Side-chain variants of a nanobody designed against a Blautia DUF2196 protein

The starting design was a 123-residue nanobody (VHH) modelled against strands and loops of a DUF2196 domain-containing protein from Blautia, which it met with all three CDRs and part of its framework.

Target sequence: MQNYQIRKKIHPKQSVAVLLKEDYENGNLTYGIVDEILTKTETHYRGIKVKIKPENETEEEKEIRKENPDYRLVGRVKAILPKQKVK

Starting design: EVQLVESGGGVVQPGRSLRLSCAASGFLDEFSTLHWVRQAPGKGLEWIGNIFYDGFTIYNPSLKSLVTISRDDSTNTLYLQMNSLRAEDTAIYYCARRSILSPDRSPFNFESWGKGTLVTVSS

Numbering runs sequentially along each chain, not by an antibody scheme, and residues belong to the binder unless marked as the target's. F52, I58 and I100 gathered around target L29, while F31 lay against target L81 and Q84, and F56 against target Y4 and K78. Framework W47 covered the target loop E25 to G27, and R105 formed a salt bridge with target E61. All structures and changes in binding described here were computed, not measured. Each step mutated the best design so far, called the working design.

In step 1, F52->L and F110->Y together were predicted to improve binding greatly. In CDR2, the smaller leucine kept target L29 but gave up target A79 and L81, while the tyrosine in CDR3 just grazed target N28. I100 now reached target L81 and F31 reached target Y31, so less bulk at 52 may have let the other loops settle, although neither mutation was tested alone. Both entered the working design.

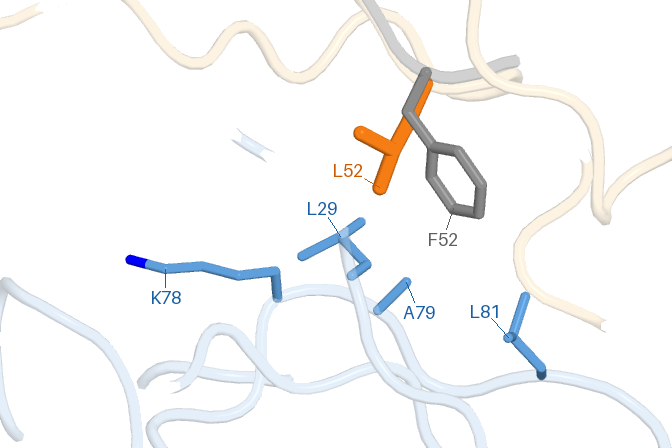
F52->L beside target L29, K78, A79 and L81, with the old side chain gray, the new one orange and target residues blue. Here and below, any dashes link polar atoms that lie close in one sampled model; only those that persist from model to model count as bonds in the text.

Step 2, L52->S with S106->D, gave a large loss in predicted affinity. The short, polar serine no longer reached target L29, and the aspartate in CDR3 lacked the hydrogen bond from the S106 backbone to target N28. The binder also shifted on the target. Either loss could have contributed, and the pair was dropped.

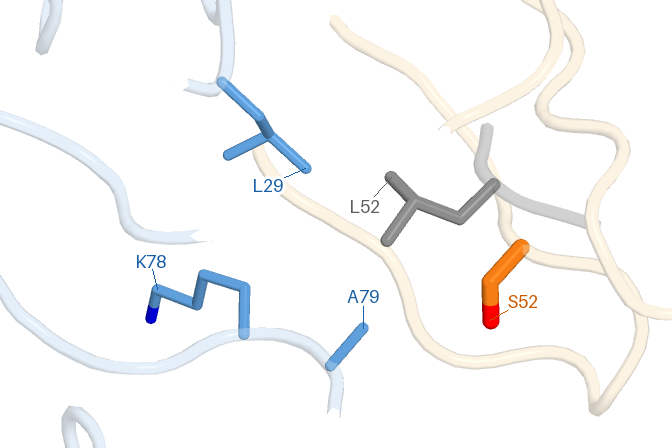
L52->S beside target L29, K78 and A79.

With T33->L and I58->V in step 3, the modelled grip was much looser. L33 in CDR1 pressed on target L29, which threonine had only brushed, whereas V58 in CDR2 lost that residue and scarcely reached target L19. The new packing apparently could not stand in for the old, and neither mutation was kept.

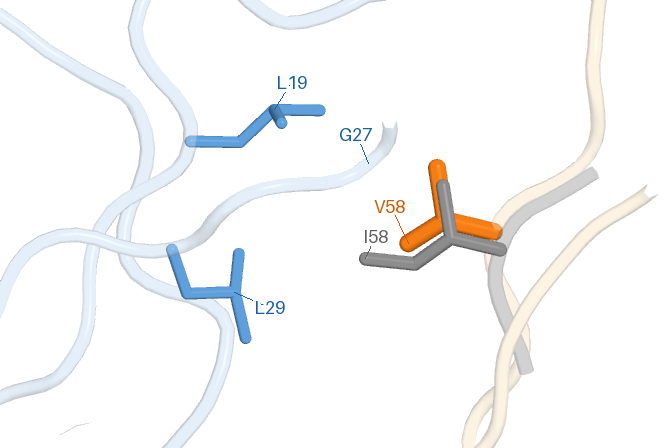
I58->V beside target L19, G27 and L29.

Step 4 combined L52->W with R98->F, which would probably compromise binding severely. R98 in CDR3 had rested on target N28 and hydrogen-bonded to the backbone of target L29, a bond that a phenyl ring cannot make. The variant could not be placed reliably, so its contacts remained unknown, and it was set aside.

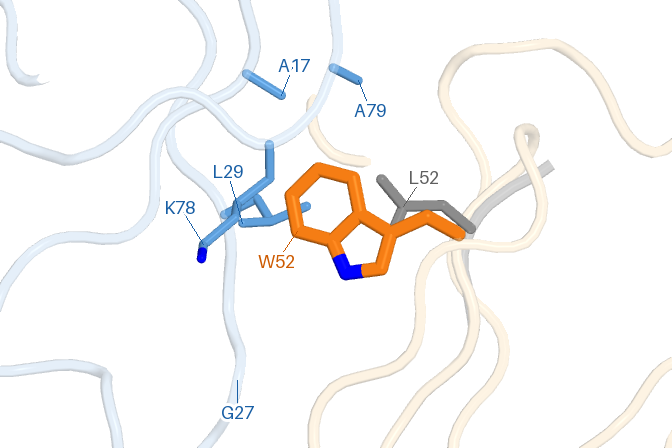
L52->W, laid onto the working design's pose, beside target A17, L29, K78 and A79.

In step 5, L101->Y left predicted affinity about level. Like leucine, tyrosine at this CDR3 position lay against target Y31 and Q84 and bonded through its backbone to target N56. Gains and losses elsewhere seemed to cancel, and the working design retained leucine.

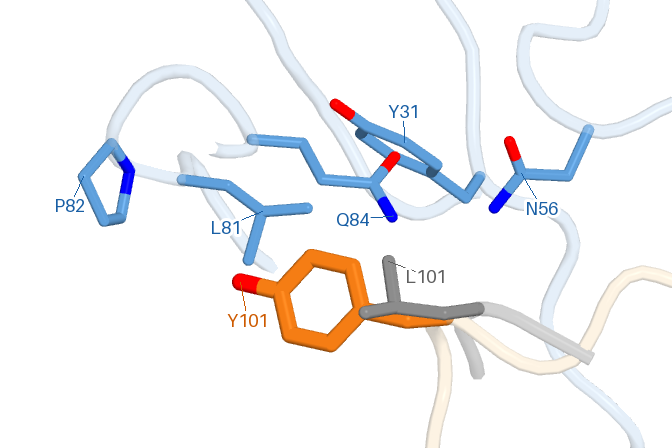
L101->Y beside target Y31, N56 and Q84.

Step 6 made L52->W alone, and the computed grip was far looser. Tryptophan added target A17, A79 and L81 to the contact with target L29, but I100 lost target L81 and E30 lost target P82. The large ring probably won its contacts at the expense of the neighbouring loops. Leucine stayed.

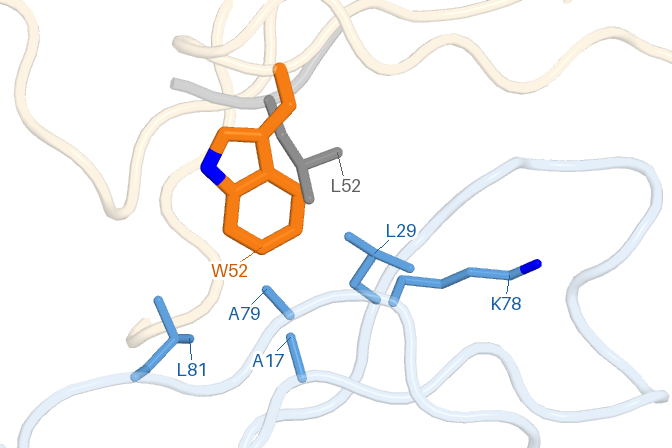
L52->W beside target A17, L29, A79 and L81.

In step 7, R105->K was expected to weaken binding. In CDR3, arginine had hydrogen-bonded to target T30 and paired with target E61. Lysine did neither, instead touching target N28 and bonding to the backbone of target L29. Keeping the charge thus did not guarantee keeping the partners, and the mutation was not adopted.

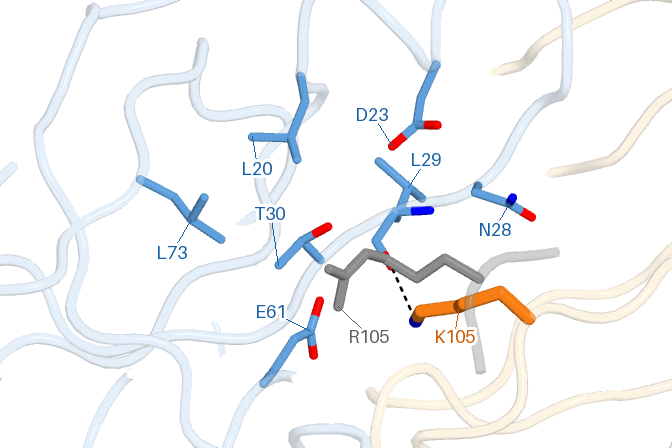
R105->K beside target N28, L29, T30 and E61.

Step 8, L101->I with Y110->L, brought a large fall in predicted affinity. Isoleucine preserved the contacts at 101, but position 110 lost its light touch on target N28, and R98 came away from target N28 and L29. The tyrosine may have helped to position CDR3, though the paired mutations left this uncertain. Both were discarded.

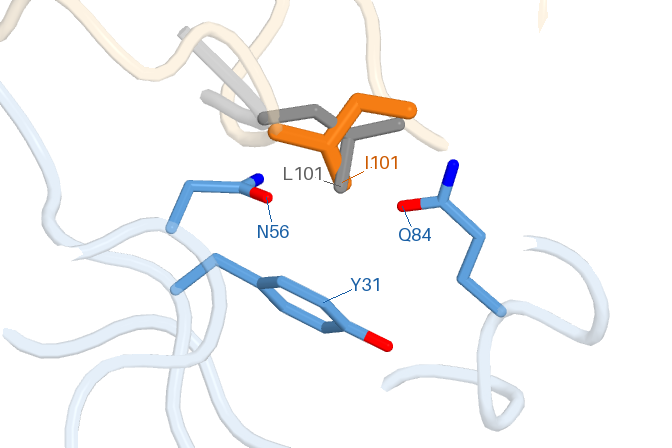
L101->I beside target Y31, N56 and Q84.

The F56->E variant of step 9 had a tighter predicted grip. Glutamate in CDR2 stayed against target Y4 and added a hydrogen bond to it, which phenylalanine could not offer. Contact with target K78 passed to I58, and I100 gained target A17. The bond, the repacking or both may have helped, and E56 joined the working design.

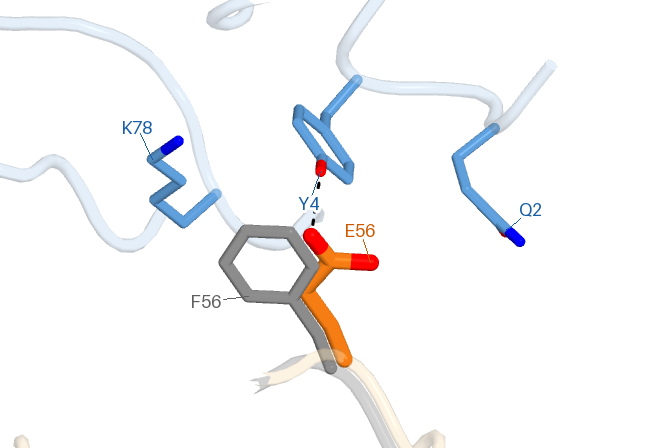
F56->E beside target Q2, Y4 and K78.

Step 10 introduced H35->Q and I100->W, which would probably impair binding. Position 35 in CDR1 lost its faint contact with target N26 to N28. Tryptophan in CDR3 kept target A17, L29 and L81 but not target Y31, while F31 lost target L81, which suggested crowding on this hydrophobic patch. The working design was unchanged.

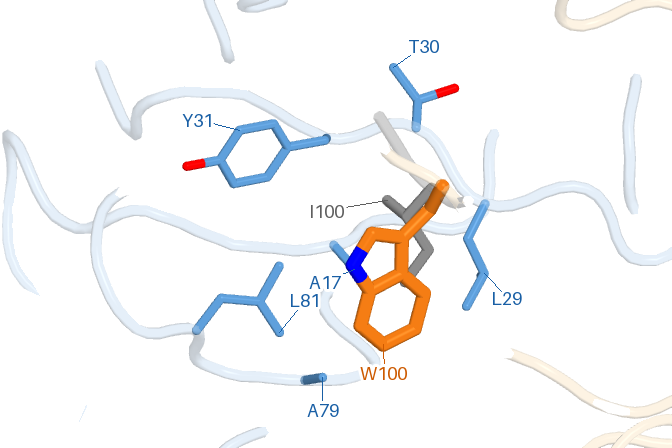
I100->W beside target A17, L29, Y31 and L81.

In step 11, L101->H with Y110->F produced a large predicted loss of affinity. The pair put a more polar ring where leucine had met target Y31 and Q84, and removed the hydroxyl at 110. No dependable pose emerged, so contacts could not explain the result. Neither mutation was retained.

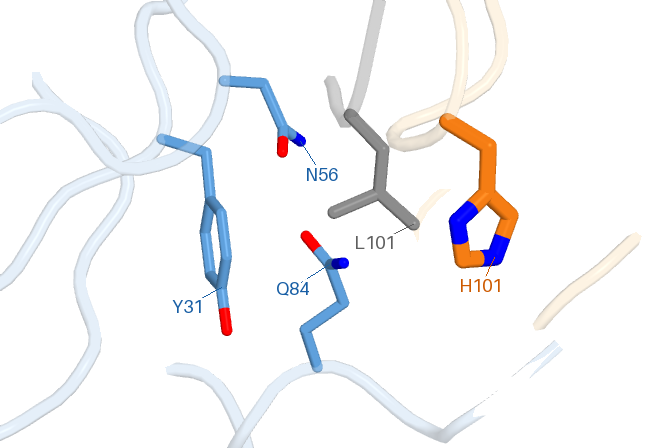
L101->H, laid onto the working design's pose, beside target Y31, N56 and Q84.

With I100->Q in step 12, the modelled hold on the target was much weaker. Isoleucine had nestled among target A17, L29, Y31 and L81, whereas glutamine only skimmed target L29, Y31 and N56. W47 and R98 also lost their hydrogen bonds to the target backbone. A polar amide appeared ill suited to this nonpolar surface, and isoleucine remained.

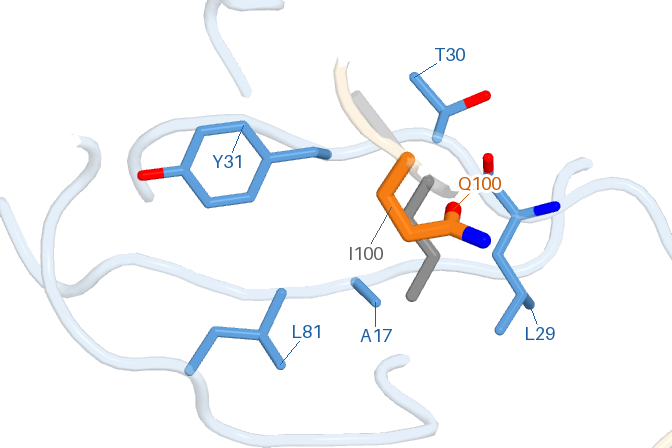
I100->Q beside target A17, L29, Y31 and L81.

In step 13, F31->T and I100->V were predicted to leave binding essentially untouched. Valine kept target A17 and L29 and made a backbone-to-backbone hydrogen bond with target Y31, while position 31 in CDR1 traded target Y31 and L81 for target Q84. A smaller side chain at 100 seemed acceptable while it stayed hydrophobic, but the pair was not carried forward.

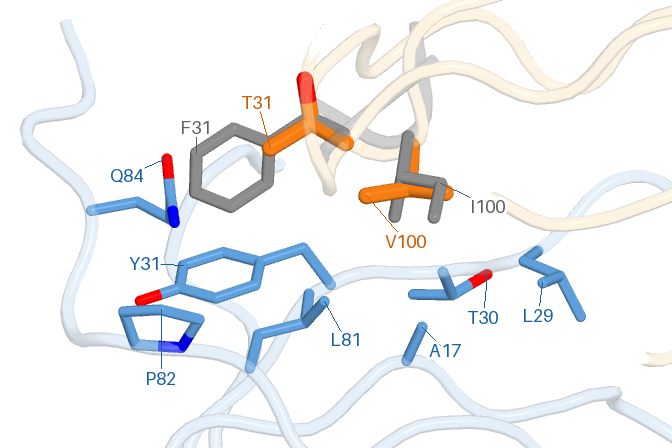
I100->V and F31->T beside target A17, L29, Y31, L81 and Q84.

Step 14, P103->H, gave near parity in predicted affinity. Proline in CDR3 had lain along the target loop N56 to T58; histidine kept target N56 and bonded to the backbone of target E57. Backbone bonding to target N56 moved from L101 to I100 and S102, apparently an even exchange. Proline was kept.

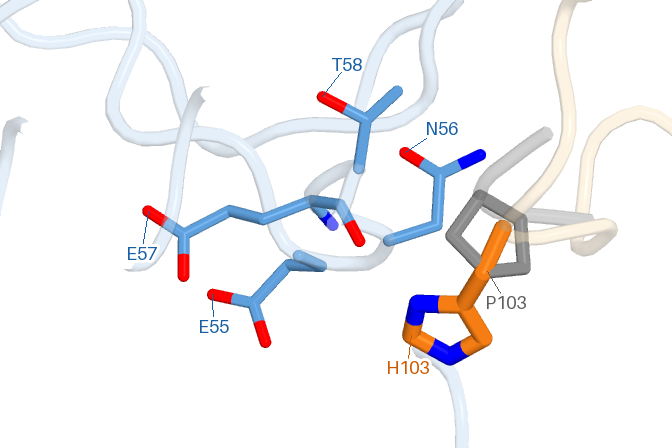
P103->H beside target N56, E57 and T58.

For L52->V with R98->S in step 15, the computed grip was far looser. Both side chains became shorter, plausibly too short for 52 to reach target L29 and K78 or for 98 to reach the backbone of target L29. The pose was too uncertain to confirm either idea, and the variant was dropped.

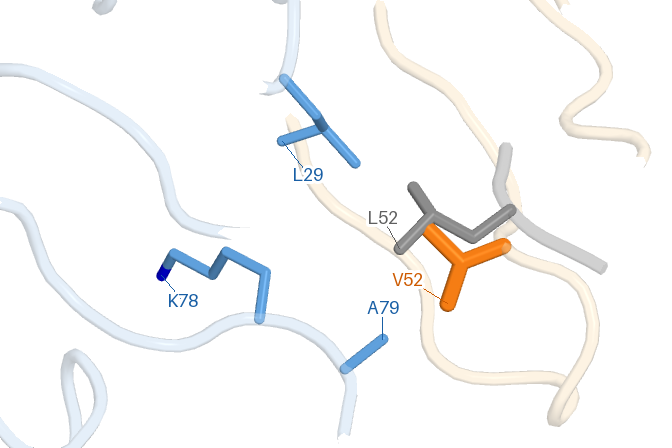
L52->V beside target L29, K78 and A79.

Step 16 paired L101->I with R105->K, which would probably leave binding much as it was. Isoleucine still met target Y31 and Q84. Lysine lacked the salt bridges that arginine by then made with target D23 and E22 but, unlike in step 7, held target T30 and E61, which may explain the milder result. The tolerance of I101 also pointed to Y110->L as the likelier liability in step 8. The working design stood.

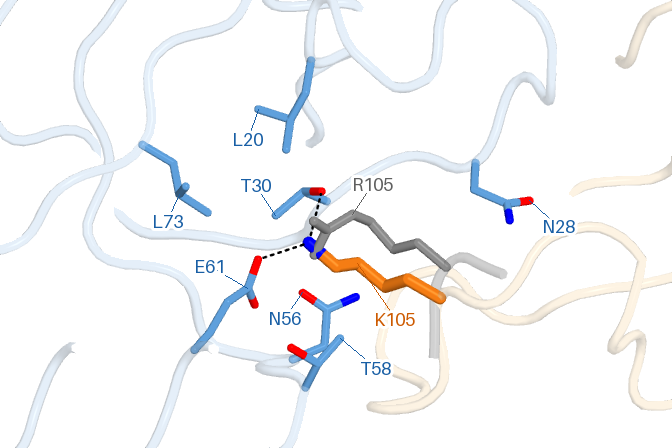
R105->K beside target N28, T30 and E61.

In step 17, D54->S with E56->I yielded a gain in predicted affinity. Neither residue at 54 made lasting contact with the target. Isoleucine gave up the hydrogen bond to target Y4 but spread across target Q2, Y4 and K78. Broader packing may have helped, as may removing two negative charges from CDR2, but the effects were not separated. Both mutations were kept.

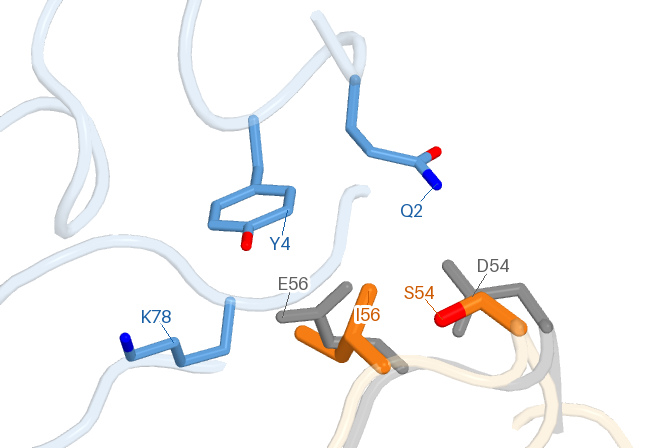
E56->I and D54->S beside target Q2, Y4 and K78.

This variant was the best of the series. It differed from the start by F52->L, D54->S, F56->I and F110->Y, ranked far above it in predicted binding, and had a confidently modelled interface.

Final design: EVQLVESGGGVVQPGRSLRLSCAASGFLDEFSTLHWVRQAPGKGLEWIGNILYSGITIYNPSLKSLVTISRDDSTNTLYLQMNSLRAEDTAIYYCARRSILSPDRSPFNYESWGKGTLVTVSS

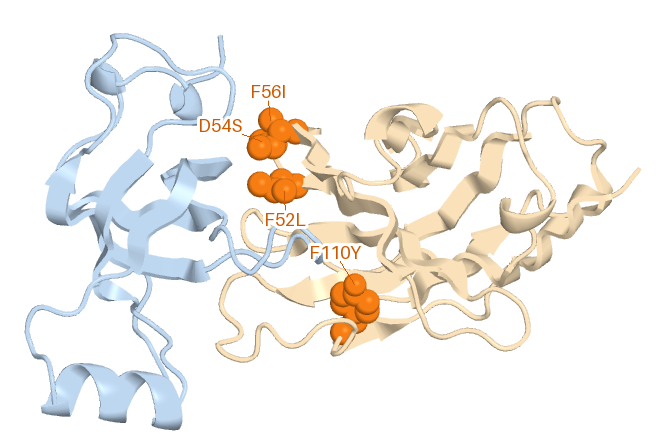
The final complex, with the target pale blue, the binder pale orange and side chains that differ from the start as orange spheres.

Overall, the predictions favored medium-sized aliphatic side chains over the hydrophobic patch around target L29: leucine at 52 and isoleucine at 100, where valine was tolerated alongside F31->T. Around this patch they favored a polar rim, with W47, N50 and R98 bonding to the target backbone and a positive residue at 105, most reliably arginine, engaging target T30 and E61. Position 56, facing target Y4, did better with glutamate than with phenylalanine, and better again with isoleucine accompanied by S54. Position 101 accepted leucine, isoleucine or tyrosine, and 103 accepted histidine. The predictions argued against tryptophan at 52 and glutamine at 100 and, on the evidence of paired mutations only, against shortening 52 or 58, enlarging 100, or replacing R98 or Y110.